The binder covered a largely helical surface of the Peptidase M15A C-terminal domain-containing protein, where nonpolar and charged side chains lie together, bordered by strands and a loop. The binder was a nanobody (VHH), numbered sequentially along its chain, as was the target. All structures and binding outcomes here came from computational prediction, not measurement.

Target sequence: MKTKDSSVETKFHPLLTSLLFSFDAMYRKWGGEITITSGSEHTTRHGKTSLHYATPACAVDTRIWDVIVSKGSLAGTIIHAQEQYEALLVMRDLFCKREGIPSSWIDVILEKDHIHTEYQPKREGS

Starting nanobody, the first lead: QVQLVESGGGLVQVGGSLRLSCVVSGSISSLNAIGWYRQAPGKRREMVADILGRGFEIYAGSVKGRFTISRDNAKKTSYLQMNNVKPEDTGVYYCRLRNGRSYWGQGTQVTVSS

This is the structural model for those sequences.
Amino acid sequence: MKTKDSSVETKFHPLLTSLLFSFDAMYRKWGGEITITSGSEHTTRHGKTSLHYATPACAVDTRIWDVIVSKGSLAGTIIHAQEQYEALLVMRDLFCKREGIPSSWIDVILEKDHIHTEYQPKREGS
Amino acid sequence: QVQLVESGGGLVQVGGSLRLSCVVSGSISSLNAIGWYRQAPGKRREMVADILGRGFEIYAGSVKGRFTISRDNAKKTSYLQMNNVKPEDTGVYYCRLRNGRSYWGQGTQVTVSS
């Protein structure tokens, strides 16, 4: 996995970092890699209570530019943003099963120019 | 209107095989992911396998190498071939379709007997 440039800081909660490696595995199946477009860096793009500003950061934005599958029986297929989003929802569910946590603790949101992922443990009903 | 109907559940001996089917009715995009989830009593529903609209297959570690997911888009059907089943595979198996939202089937019971 990589960042879009040196302005992106990656001081993430360890579980979010592990999740990003799971997401990257899907991108690597396509012959690419996940690109982080926003992480823990201070910016005015997020609200003051954003999980990007938690310590360590509990949110990350990733690139949704088209991915062209590089080899294999599906080579030449273009993976658009919607398909990337749906694939990451599947990877989130797989990750949550492996980690023994509810899927509701990880939100994956397709936005206009990126996918936003956040980790927020939620209390089950008492 | 989209409906998912699972079939093929039942009793199977440890080490045996079972094939589940999920038939999707209604108009849907060809780029939709179809998956299988399972739930044991008192546990959360968990992902088992998923097949993306482009044909990429994704498996939970506990079933990798034993289960195979496939789809037949002409029949609007997803299949889960369960081989070398174990007691921990017992549960209700649900089909899930992702198409902007999730659609779930009613579930089919799989019981692995020793």

## Candidate 1

E57L+R96N+R98Q replaced CDR2 residue E57, whose backbone hydrogen-bonded to target K29, and two CDR3 arginines, both salt-bridged to target D93. Relative to the current lead, predicted binding deteriorated sharply. No reliable pose emerged. Losing both charges opposite D93 was a plausible cause, although E57L could have contributed.

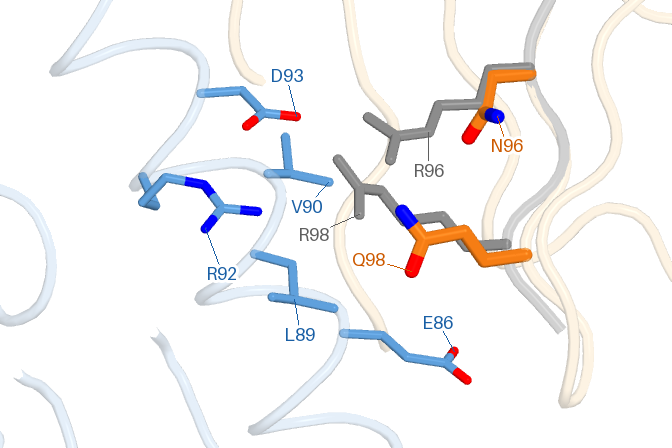
R96N and R98Q overlaid on the earlier pose near target R92 and D93, with old side chains gray, new ones orange and target residues blue. In every panel, a dashed line is a polar contact in that particular model; a bond that most other predictions lack is treated as absent in the text.

## Candidate 2

R96K+R98Y changed the same arginines, of which R98 had also lain against target L89 and near the like-charged R92. With this pair, the model suggested, the binder may well bind more avidly, and it became the current lead. K96 only grazed target D93, while Y98 packed against Y85, E86 and L89. The ring probably added surface contact and relieved repulsion from R92.

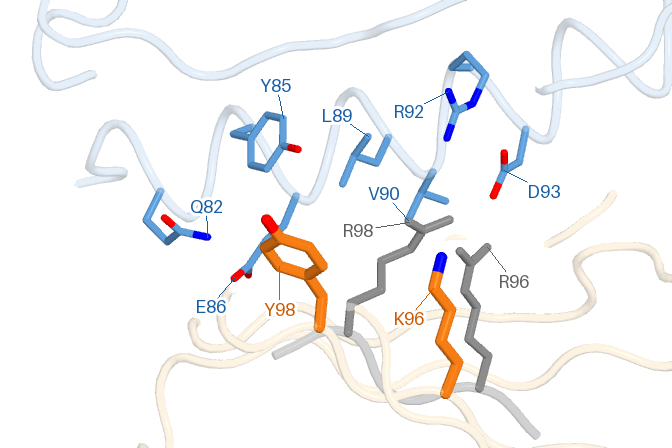
R96K and R98Y with target Y85, E86, L89, R92 and D93.

## Candidate 3

D50K+E57Y altered CDR2, where D50 rested on target V90 and E57 lightly touched target K29. In the computational screen, the pair was predicted to weaken binding greatly. The complex could not be modelled confidently. A long, charged lysine may have fitted poorly against V90, but neither mutation was tested alone.

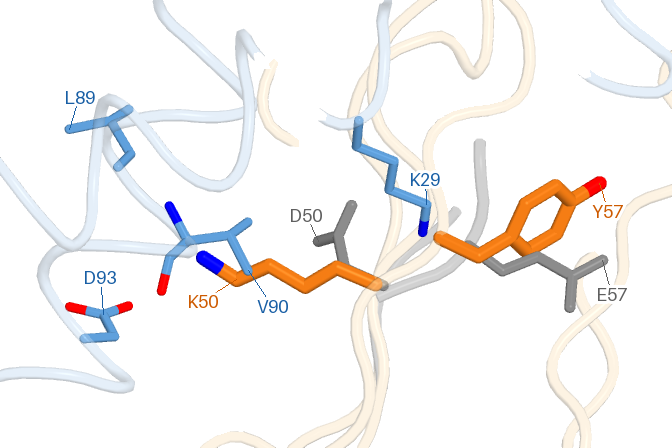
D50K and E57Y overlaid on the earlier pose near target K29 and V90.

## Candidate 4

G100R added a side chain at a CDR3 position without steady target contact. The variant was expected to bind far more tightly than the current lead, and replaced it. R100 merely brushed target Q82, which did little to explain the gain. Small adjustments elsewhere may have helped: binder N32 hydrogen-bonded to target E86, and binder L52 and I58 reached target M26 and M91, respectively.

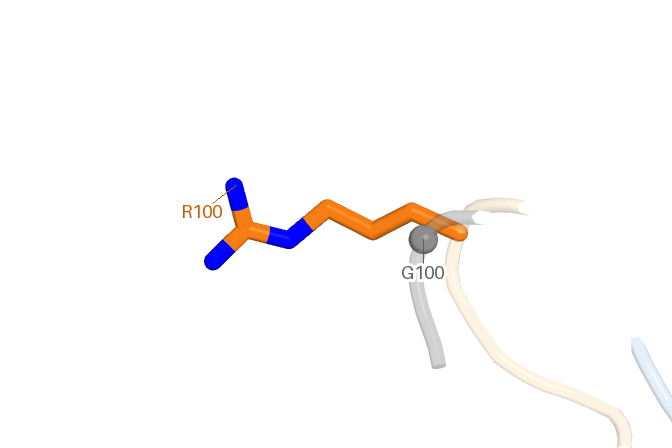
G100R, with no target residue close enough to be drawn.

## Candidate 5

L52V+F56W+Y98L changed three packing residues: L52 lay on target M26 and A87, F56 on W30 and L74, and Y98 on E86, L89 and V90. Predicted binding fell far below that of the current lead. No dependable pose was found. Reshaping all three probably disrupted the fit, though their shares could not be separated.

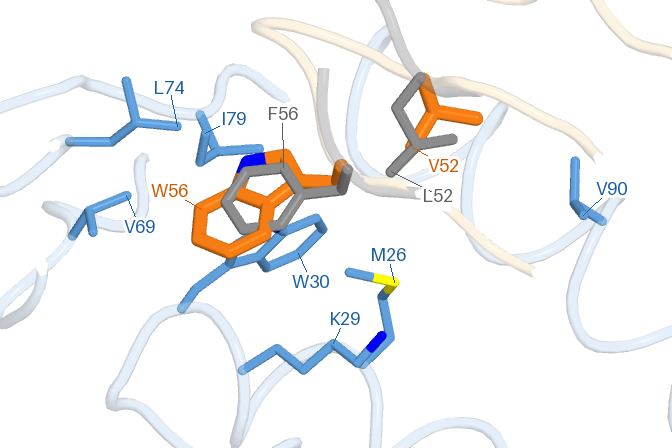
L52V and F56W with target M26, W30, L74 and V90.

## Candidate 6

S29Y+K96R combined a mutation at CDR1 residue S29, which had no steady contact, with one at K96, now salt-bridged to target D93 and near R92. With these mutations, the modelled binder appeared to bind less avidly. Y29 found no lasting partner and R96 kept the bridge, but packing on target M26 and M91 disappeared, suggesting a slightly altered fit.

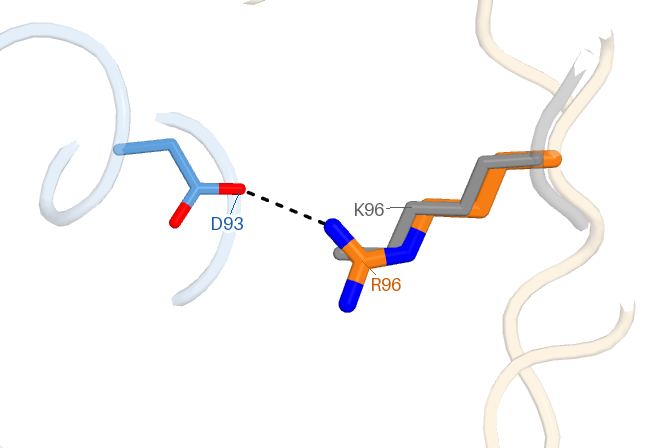
K96R with target D93.

## Candidate 7

K96R alone exchanged the lysine paired with target D93. The screen predicted that it would weaken binding. The bridge survived, but packing on target M26 and M91 was again lost, as was the hydrogen bond from binder N32 to target E86. The bulkier arginine may have nudged the interface, and could have accounted for the preceding result without S29Y.

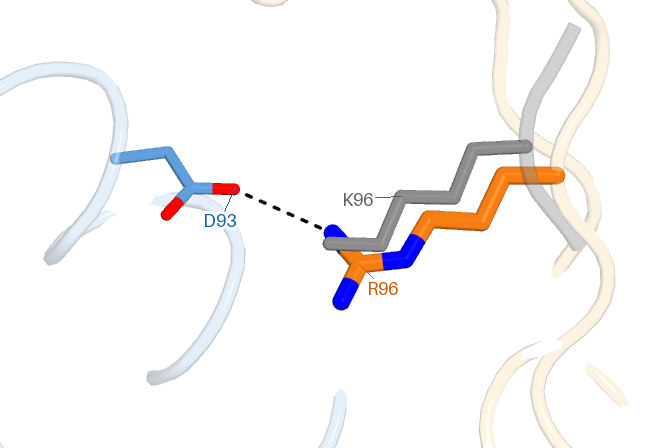
K96R, the sole mutation, beside target D93.

## Candidate 8

D50T+F56I replaced D50, on target V90, and F56, on target W30 and L74. The variant was expected to bind less tightly than the current lead. Both new residues kept those partners, while binder L52 lost target M26. Isoleucine may have covered W30 less well than an aromatic ring, but the contacts left the cause unsettled.

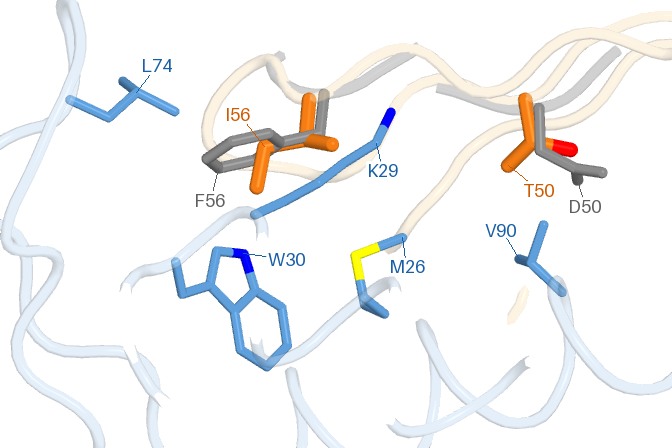
D50T and F56I with target W30, L74 and V90.

## Candidate 9

K96R+Y98R restored both original arginines, replacing K96 opposite target D93 and Y98 on target E86, L89 and V90. Against the current lead, computed binding deteriorated markedly. Both arginines bridged to D93, but R98 retained only L89 of the ring's partners and approached target R92. The drop exceeded that for K96R alone, suggesting that tyrosine's packing was worth more than a second salt bridge.

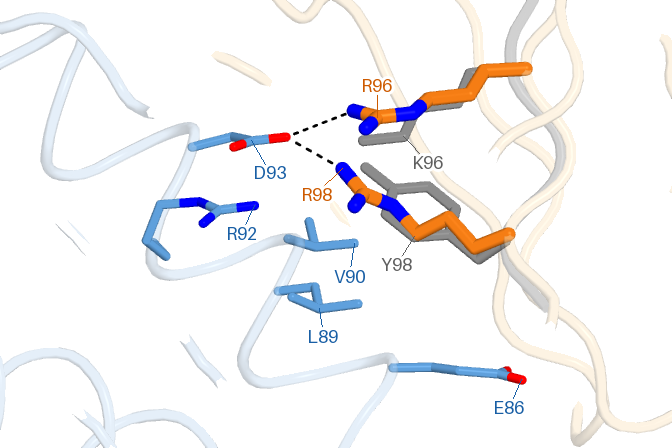
K96R and Y98R with target L89, R92 and D93.

## Candidate 10

L52A+G55L+N99R changed L52, on target M26 and A87; G55, without steady contact; and N99, which skimmed target Q82, Y85 and E86. By prediction, this binder may well bind more avidly, and it became the current lead. The pose shifted: A52 sat on target A87 and V90, L55 covered W30 and L74, and R99 salt-bridged to E86. Binder R100 now engaged target D107 and I109. Added nonpolar contact and charge pairing probably helped, though no single mutation could be credited.

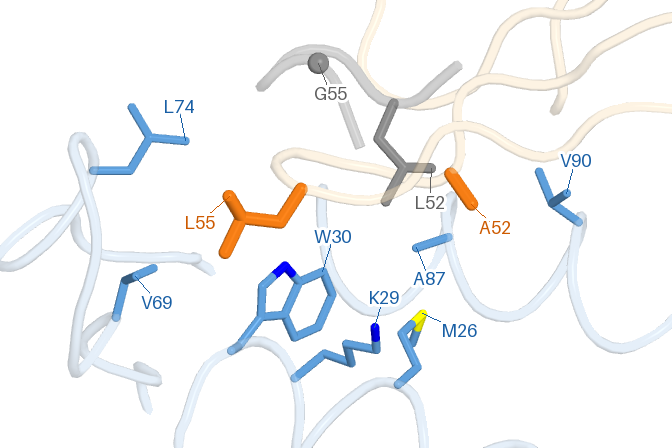
L52A and G55L with target W30, L74, A87 and V90.

## Candidate 11

D50T+I58R replaced the CDR2 residues resting on target V90 and L94, respectively. In the screen, the pair was predicted to leave binding about unchanged, so the current lead stood. T50 kept V90, whereas R58 scarcely reached L94. New contacts, including a hydrogen bond from binder S30 to target E86, may have offset the lost packing.

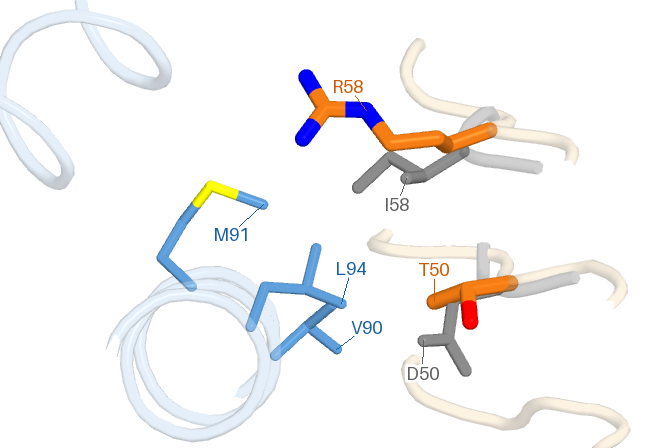
D50T and I58R with target V90, M91 and L94.

## Candidate 12

A52L+R100G reverted A52, on target A87 and V90, and R100, which salt-bridged to target D107 and packed on I109. The variant was expected to bind much less tightly than the current lead. Its pose remained unresolved. Glycine could not form the bridge, and leucine, accommodated earlier, may no longer have fitted the shifted interface.

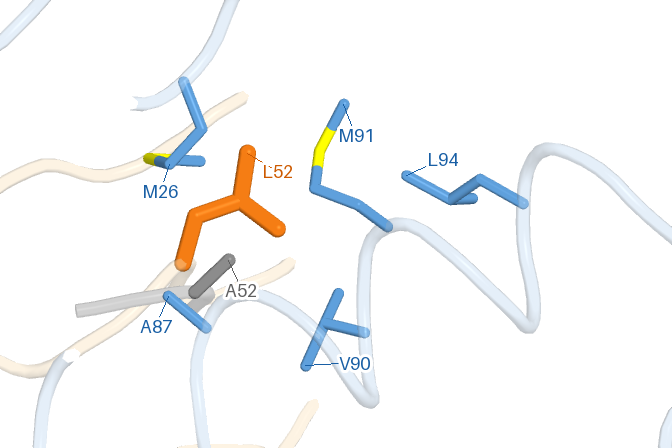
A52L with target M26, A87 and V90.

## Candidate 13

N32Y+A33N+G53L enlarged three residues: N32 touched target E83 and hydrogen-bonded to E86, A33 lay against E86, and G53 grazed E83 and A87. Relative to the current lead, predicted binding deteriorated severely. No trustworthy placement resulted, possibly because the added bulk crowded this target helix.

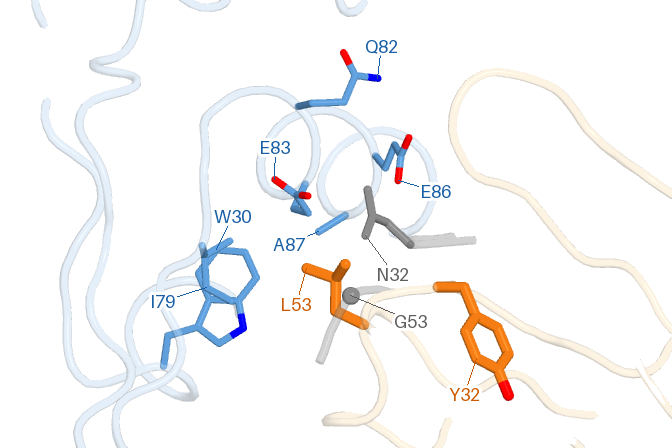
N32Y and G53L with target E83, E86 and A87.

## Candidate 14

Y98H+R100G changed Y98, on target L89, V90 and D93, and R100, on target D107 and I109. With both mutations, the modelled binder seemed to bind less avidly. H98 kept its partners and hydrogen-bonded to D93, while G100 made only a backbone hydrogen bond to target R92. Losing the arginine's contacts was the likelier cause, although the smaller ring may also have mattered.

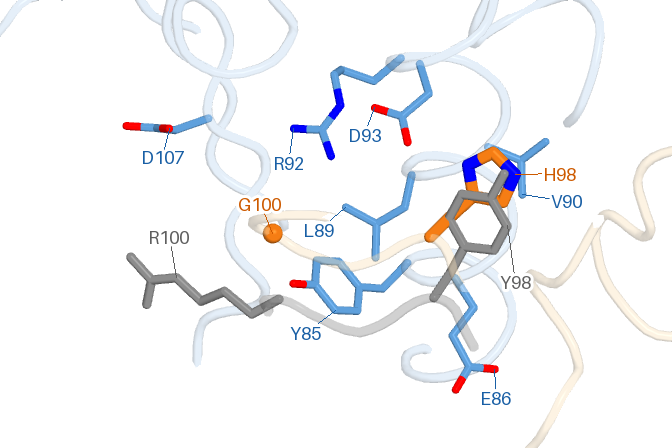
Y98H and R100G with target L89, R92, D93 and D107.

## Candidate 15

A33Y alone replaced the CDR1 alanine lying against target E86. The screen predicted that it would weaken binding substantially. No confident binding arrangement was obtained, suggesting that there was too little room for a ring so close to the helix.

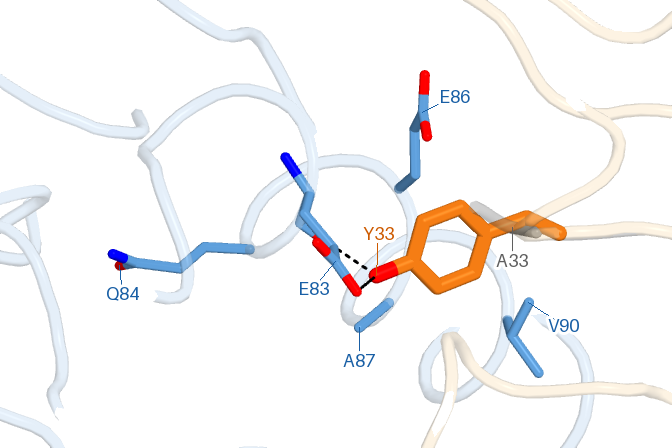
A33Y with target E83, E86, A87 and V90.

## Candidate 16

A33Y+I58W placed aromatic rings at A33, against target E86, and I58, against target L94. The variant was expected to bind far less tightly than the current lead. Again the pose was undetermined. A33Y alone had produced such a loss, so the effect of I58W remained unknown.

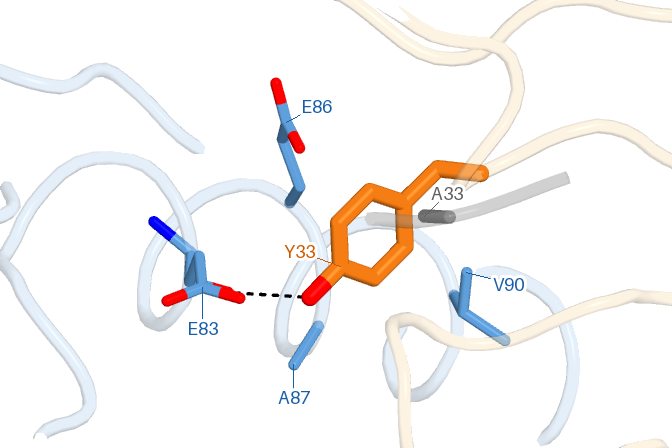
A33Y with target E86, A87 and V90.

## Final design and target preferences

Candidate 10 was the best overall, carrying L52A+G55L+R96K+R98Y+N99R+G100R. It had a confidently modelled interface and was predicted to bind far better than the starting nanobody.

Final sequence: QVQLVESGGGLVQVGGSLRLSCVVSGSISSLNAIGWYRQAPGKRREMVADIAGRLFEIYAGSVKGRFTISRDNAKKTSYLQMNNVKPEDTGVYYCKLYRRRSYWGQGTQVTVSS

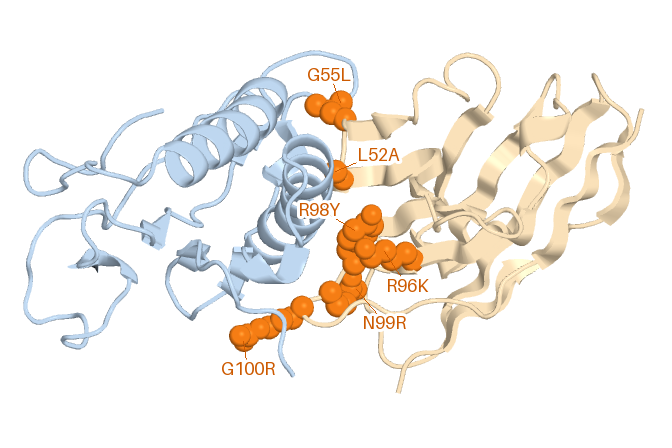
The final complex, with the target pale blue, the binder pale orange and side chains differing from the start as orange spheres.

The predictions favored positive CDR3 side chains opposite the target's acids: K96 at D93, R99 at E86 and R100 at D107. Lysine was preferred to arginine at binder position 96, and tyrosine to arginine at 98, over target L89 and V90. In CDR2, the favored design placed nonpolar L55 on target W30 and L74, F56 on M26 and K29, and a small A52 on A87 and V90. Binder R54, never varied, salt-bridged to target E83, while positions 50 and 58 tolerated a joint change.

The predictions argued against a bulky residue at binder position 33 and against glycine at 100. Less certainly, because those mutations came in groups, they disfavored enlarging positions 32 and 53, placing lysine at 50, or leaving target D93 without a positive partner.